Student: The target is the archaeal UPF0235 protein LFW1441_00406: MRFVVRVTPNAKETAFFMRDGVFCCRLKAKPLEGKANRELEETLSEALGKKVKIVRGAKSREKTCETDANEDDLKKIFDAGVAEPGQKGQ

The starting nanobody, numbered sequentially, is: QVQLVESGGGSVQAGGSLRLSCAASGVTGRIDRMGWFRQAPGKQREFVAAIWEIDGSTYYADSVKGRFTITRDNAKNTMYLQMDSLKPEDTAVYYCNALIYSGENVKVKYWGQGTQVTVSS

Computed backbone of the complex, before any changes:
């Protein structure tokens, strides 16, 4: 599947969140010569347990990524509509 | 300060078992996910297993399915990895990983220092 993530480089901590319907990721890497892009791919691959590659927008803060992970796993990472504890359909 | 501390590593012969533990301390936010990653010398770090707080669901890398079991002790902020039927290719440094809330909707990623697992033939 393909998805868009907005990246904030040079952050104090690596973090995931949803803002205005957009998947957002803070990365520690400086925005220099692909360091942030490599960290994004590594960080998302670690979070999803599946390989993640940037396929579009390498020089943009909004990047298109591709992965074999499913949409529900993606939403869990970014907290995008994941049910609160005790609301997991039981 | 959030700290993740792994324990339970060691050496075993192929076919043996080990149980890893990861204790989280200094946690002020809710833990969203805990998991294990591993890194063999000269290789990239790879996902092993994860467990989610919201629904208790577990996920495993294909290479460990049916051999490894991840569990969590909610009362202790401690996660376990039971590793059975160990193979030499399971030899690696095993890292604990956690996503912990900072405020209402931001999840911060933390790593432990790692524990060595060595499986000899």
């Amino acid at each position: 599947m393909r998805f868009v993530v907005r990246v904030t480089p040079n952050a104090k901590e690596t973090a995931f969140f949803m803002r205005d319907g957009v998947f957002c990721c803070r990365l520690k890497a400086k925005p220099l010569e692909g360091k942030a892009n490599r960290e994004l791919e590594e960080t998302l691959s670690e979070a999803l347990g599946k390989k993640v590659k940037i396929v579009r927008g390498a020089k943009s803060r909004e990047k298109t990524c591709e992965t074999d992970a499913n949409e529900d796993d993606l939403k869990k990472i970014f907290d995008a509509g994941v049910a609160e504890p005790g609301q997991k359909g039981q | 300060q959030v700290q993740l501390v792994e324990s339970g590593g060691g050496s075993v012969q192929a076919g043996g078992s080990l149980r890893l533990s990861c204790a989280a301390s200094g946690v002020t936010g809710r833990i969203d996910r805990m998991g294990w990653f591993r890194q063999a010398p000269g290789k990239q770090r790879e996902f092993v297993a994860a467990i989610w707080e919201i629904d208790g669901s577990t996920y495993y890398a294909d290479s460990v399915k049916g051999r490894f079991t991840i569990t969590r002790d909610n009362a202790k902020n401690t996660m376990y990895l039971q590793m059975d039927s160990l193979k030499p290719e399971d030899t690696a440094v095993y890292y604990c990983n956690a996503l912990i809330y900072s405020g209402e909707n931001v999840k911060v990623k933390y790593w432990g220092q790692g524990t060595q697992v060595t499986v000899s033939s």

All structures and binding changes here are computational predictions, not observations.

What consequence do W52→Y, Y101→F and E104→K together have for binding?

Tutor: Predicted binding becomes far weaker. In the starting binder, W52 in CDR2 rests against target K76 and I77, while in CDR3 Y101 only grazes target D79 and E104 has no lasting contact. The candidate cannot be placed reliably on the target, and no single replacement can be blamed. The starting design remains our template, the best so far.

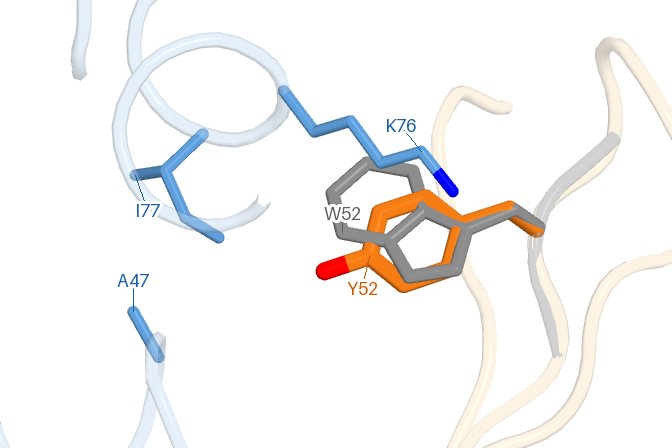
W52→Y is overlaid on the earlier pose, with the old side chain gray, the new one orange, and target A47, K76 and I77 blue. Dashes in these pictures mark polar contacts in a single prediction; the text goes by what most predictions agree on, which may be fewer bonds.

Student: What does D32→N in CDR1 do to binding?

Tutor: It strengthens predicted binding. The aspartate hardly reaches target K76, whereas asparagine hydrogen-bonds to that residue's backbone. An amide can donate a hydrogen bond where a carboxylate cannot, which may explain the gain. Binder R33 also gains a bond to the backbone of target E46. This candidate becomes the template.

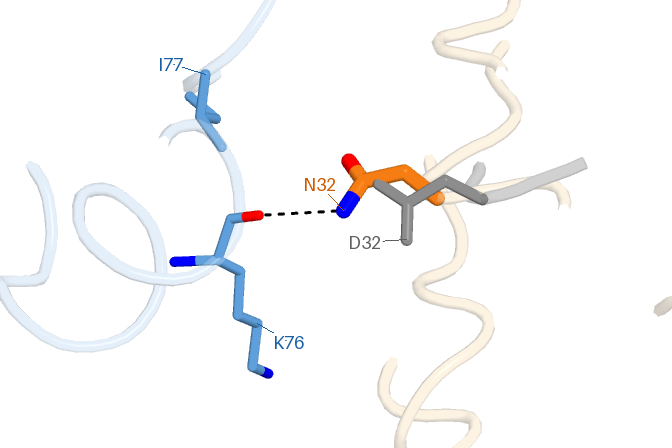
D32→N is shown beside target K76 and I77.

Student: Is the K107→Q candidate an improvement over the template?

Tutor: No, it's a large predicted step backward. This CDR3 lysine lies against target F16 and F78 and hydrogen-bonds to the backbones of I77, F78 and D79. Glutamine keeps the main-chain pairing with F16 and bonds to the K76 and I77 backbones, but loses the aromatic packing. Lysine's long stem and positive tip probably better suit the carbonyls at this helix end.

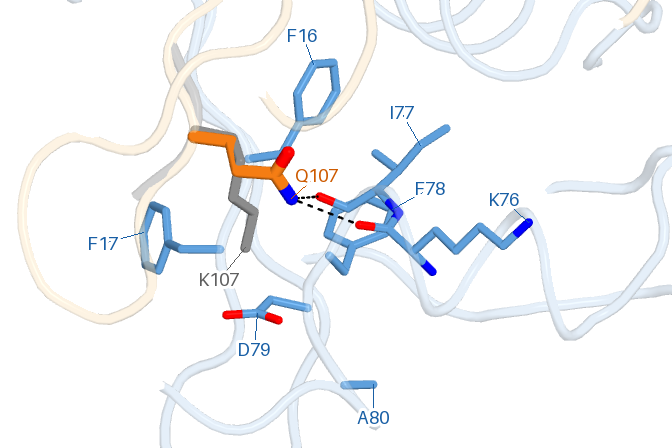
K107→Q is shown with target F16 and K76 through A80.

Student: Compare the candidate carrying D55→E, N105→Y and V108→Q with the template: which binds more tightly?

Tutor: The template does, by a wide predicted margin. Its D55 forms a salt bridge with target K76, its N105 touches target F17 and A80 and bonds to the M18 backbone, and its V108 meets target E13. Every replacement is larger, so crowding is possible, but there is no dependable model of the complex to show it.

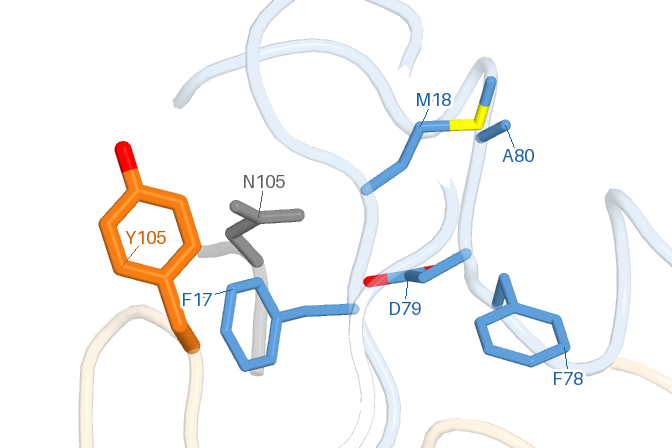
N105→Y is shown near target F17, M18 and A80.

Student: Claim: the candidate with T58→I, L99→I and V106→I binds about as well as the template. True or false?

Tutor: False; it is predicted to bind worse. Binder position 58 has no stable contact either way, while 99 and 106 still touch target F16 and F17, respectively. Binder K107 trades its hydrogen bond to target I77 for packing, but these small shifts don't clearly explain the loss.

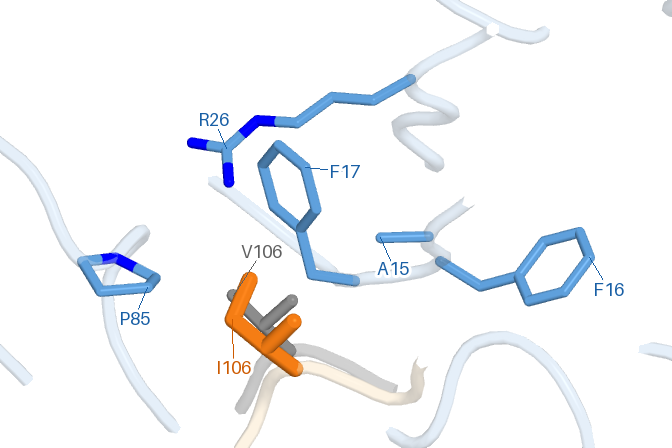
V106→I is shown with target A15, F16, F17 and R26.

Student: What consequence does Y101→P have for binding?

Tutor: Binding becomes much weaker in the prediction, with no trustworthy bound arrangement. The tyrosine only brushes target D79, A80 and G81, so lost contacts seem an insufficient reason. Proline restricts the backbone and removes its amide hydrogen, which may disturb the shape of CDR3.

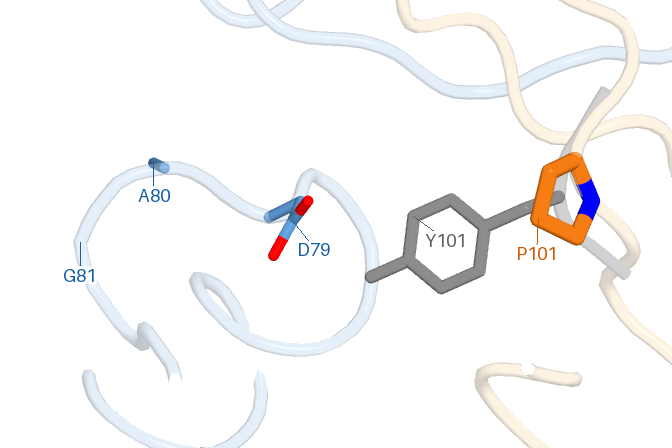
Y101→P is shown beside target D79, A80 and G81.

Student: What does W52→L do to binding?

Tutor: It weakens modelled binding. The template's tryptophan hydrogen-bonds to target D73 and covers D73, K76 and I77, while leucine reaches only K76. Hydrogen bonds from binder S57 to target K76 and from binder K107 to target I77 also disappear. Leucine seems too small to cover this helix face.

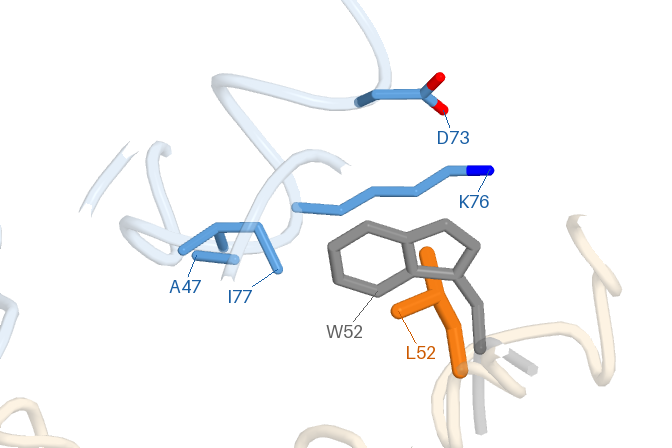
W52→L is shown against target D73, K76 and I77.

Student: Is the candidate with Y59→K, V106→S and K109→R an improvement?

Tutor: No, it's a major step backward in predicted binding. In the template, Y59 contacts target A47 and L48, and V106 touches target F17. Binder K109 pairs with the backbone of target T14, hydrogen-bonds to T43 and forms a salt bridge with E46. Losing a ring and a nonpolar contact could hurt, but the candidate's placement is too uncertain to identify a cause.

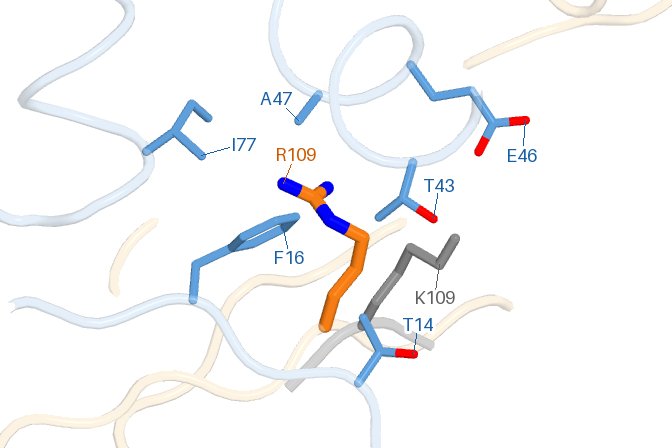
K109→R is shown among target T14, F16, T43 and E46.

Student: Compare the S57→L, Y59→F and V108→E candidate with the template: which binds more tightly?

Tutor: The template is expected to, by far. Leucine lacks the hydroxyl that links binder S57 to target K76, and phenylalanine lacks the one linking binder Y59 to the backbone of target A47. Glutamate at 108 could also repel target E13. These remain inferences, since no convincing complex emerges.

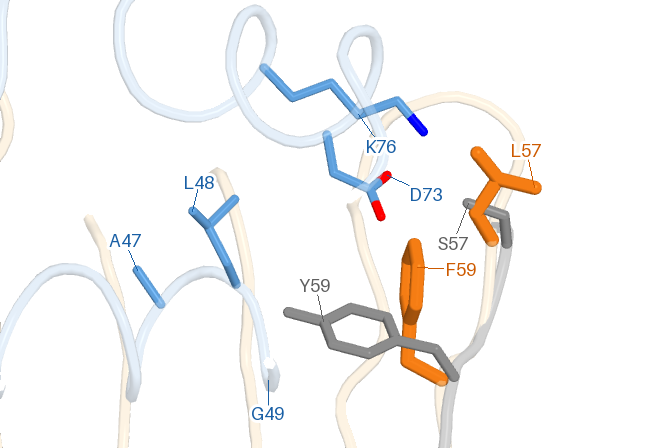
Y59→F and S57→L are overlaid on the earlier pose near target A47, L48, D73 and K76.

Student: Claim: the W52→F candidate and the template bind about equally. True or false?

Tutor: False; the candidate is predicted to bind better. Phenylalanine keeps the packing against target D73, K76 and I77, although the hydrogen bond to D73 goes, as does one from binder K109 to target T43. Taken with the leucine result, this suggests that an aromatic face matters more here than tryptophan's hydrogen bond. F52 joins N32 in the template.

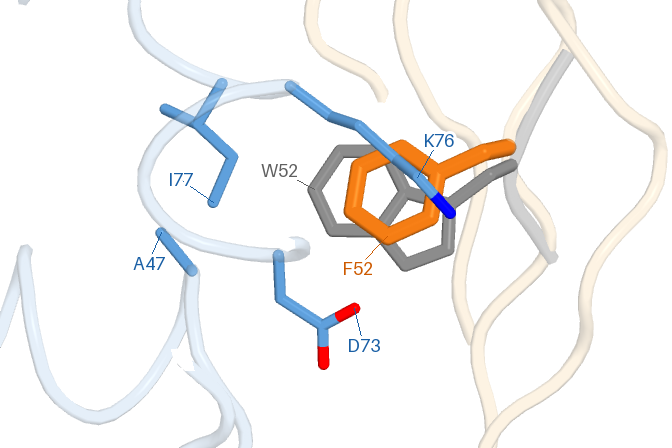
W52→F is shown against target D73, K76 and I77.

Student: What consequence do L99→I, V106→I and K109→L have for binding?

Tutor: Essentially none; computed binding is about the same. Leucine at 109 retains the backbone pairing and packing with target T14 but gives up the salt bridge to E46. Binder position 99 keeps target F16 and loses I77, while 106 stays on target F17. The salt bridge thus appears dispensable in this combination. The template is unchanged.

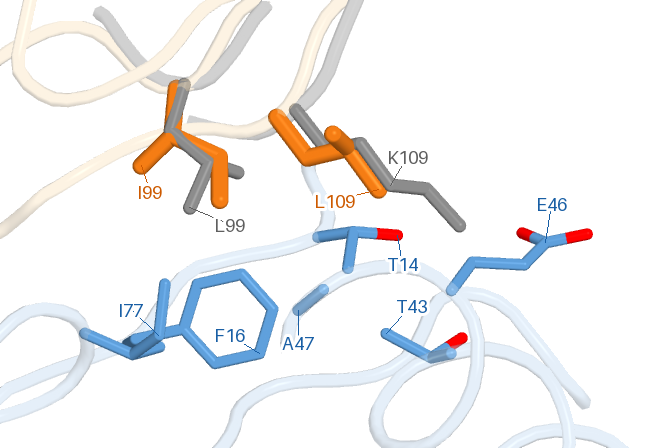
K109→L and L99→I are shown with target T14, F16, E46 and I77.

Student: What do F52→M, I54→L and L99→G do to binding?

Tutor: They weaken predicted binding greatly, leaving no credible placement. The template's F52 covers target D73, K76 and I77, its I54 touches K76, and its L99 spans target F16 and I77. Removing the ring at 52 and the whole side chain at 99 plausibly strips away nonpolar packing, though the three effects cannot be separated.

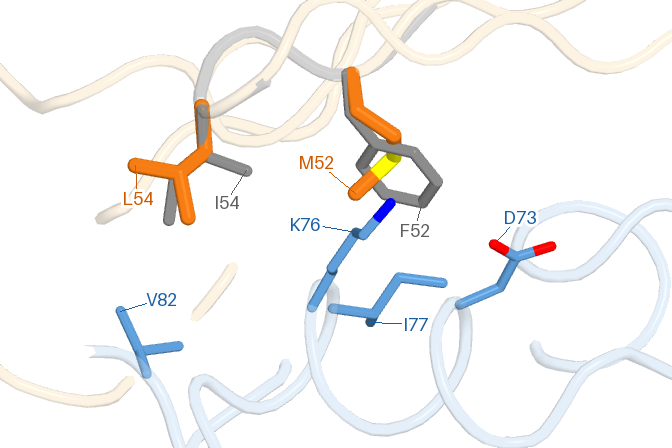
F52→M and I54→L are overlaid on the earlier pose beside target D73, K76, I77 and V82.

Student: Is the candidate with L99→I, V106→I and K109→M an improvement over the template?

Tutor: Yes, a predicted improvement. Methionine loses lysine's salt bridge but preserves the backbone pairing with target T14 and nestles against T14, F16, E46 and A47. Binder I99 shifts to target A47, and binder I106 stays on target F17. Only position 109 differs from the earlier K109→L candidate, so methionine's longer, flexible chain probably fills space that leucine misses. All three replacements enter the template.

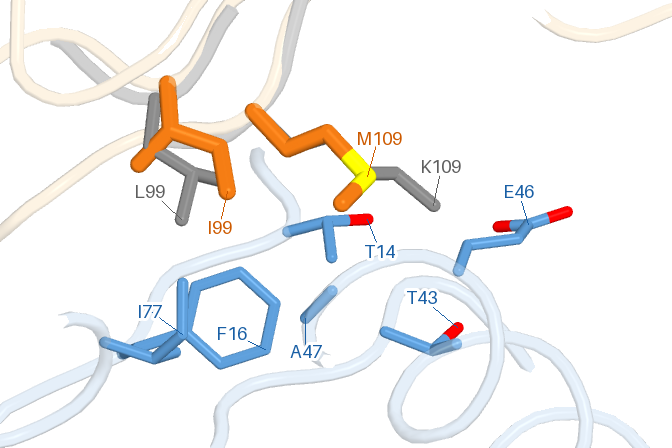
K109→M and L99→I are shown with target T14, F16, E46 and A47.

Student: Compare this template with a version carrying Y101→P: which binds more tightly?

Tutor: The template does, according to the prediction. Tyrosine now skims target A80, G81 and V82, while proline makes no persistent contact. Proline is unfavorable in both backgrounds, which fits a cost to loop shape.

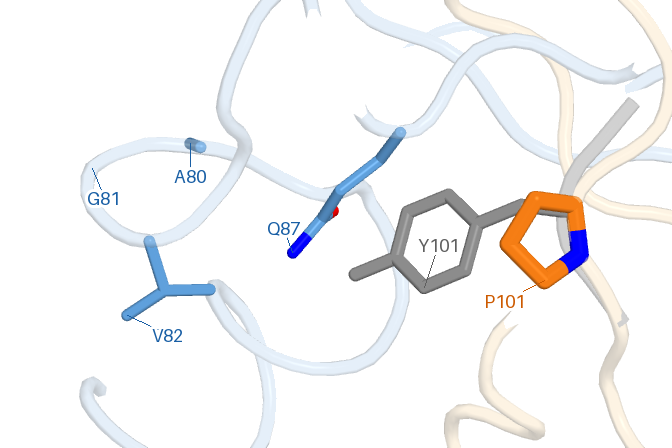
Y101→P is shown near target A80, G81 and V82.

Student: Claim: the Y101→M candidate and the template bind about equally. True or false?

Tutor: False; modelled binding is worse. Methionine settles against target A80, which tyrosine only brushes. Meanwhile, binder K107 loses its packing with target F78 and gains a bond to the K76 backbone. Tyrosine may help by supporting CDR3, though the contacts don't settle that.

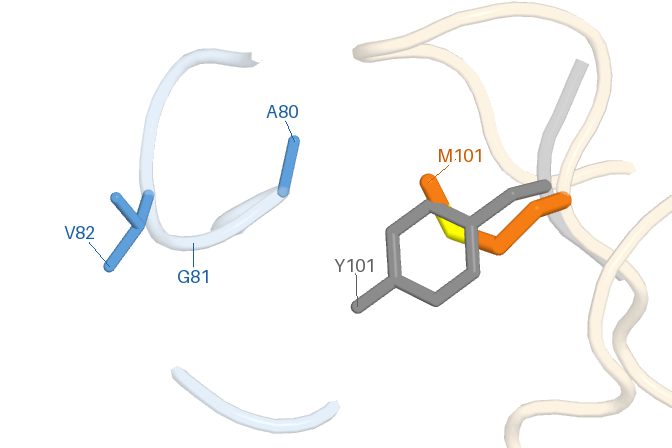
Y101→M is shown near target A80, G81 and V82.

Student: What does I106→R do to binding?

Tutor: It weakens predicted binding. Isoleucine lies against target F17, whereas arginine touches A15 and comes close to target R26. Losing the nonpolar contact while bringing two positive charges together probably accounts for the decline, and the template keeps I106.

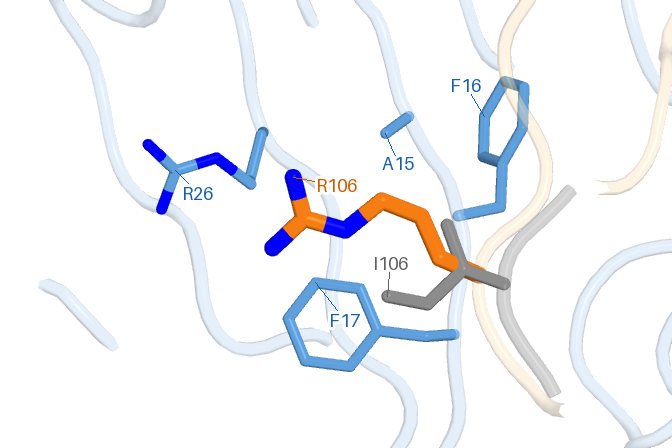
I106→R is shown with target A15, F17 and R26.

Student: Which design comes out best overall?

Tutor: The one carrying D32→N, W52→F, L99→I, V106→I and K109→M, which is predicted to bind far better than the start: QVQLVESGGGSVQAGGSLRLSCAASGVTGRINRMGWFRQAPGKQREFVAAIFEIDGSTYYADSVKGRFTITRDNAKNTMYLQMDSLKPEDTAVYYCNAIIYSGENIKVMYWGQGTQVTVSS

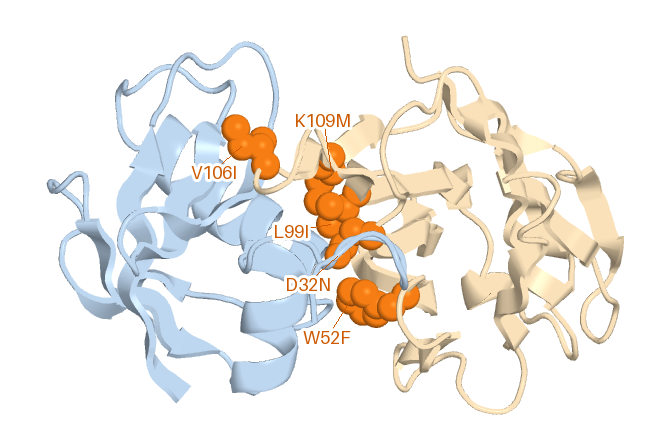
The final complex shows the target in pale blue and the binder in pale orange, with side chains that differ from the start as orange spheres.

Student: So what does this target want from a binder?

Tutor: The predictions favor a CDR3 whose backbone pairs with target F16 and T14 through binder positions 107 and 109. They favor lysine at 107 to reach the target backbone around I77 to D79, a branched nonpolar residue at 106 against target F17, and methionine at 109, alongside I99 and I106, to pack among target T14, F16, E46 and A47.

At the target's K76 and I77, they favor phenylalanine at binder position 52 and a neutral amide at 32. In the final model, binder D55, S57 and Y59 also offer polar partners to target K76, while binder R33, F37, R45 and W111 surround target E46, though none of these is tested alone.

The predictions argue against glutamine at 107, leucine at 52, a positive charge at 106 near target R26, and proline or methionine in place of Y101, even though that tyrosine makes little direct contact.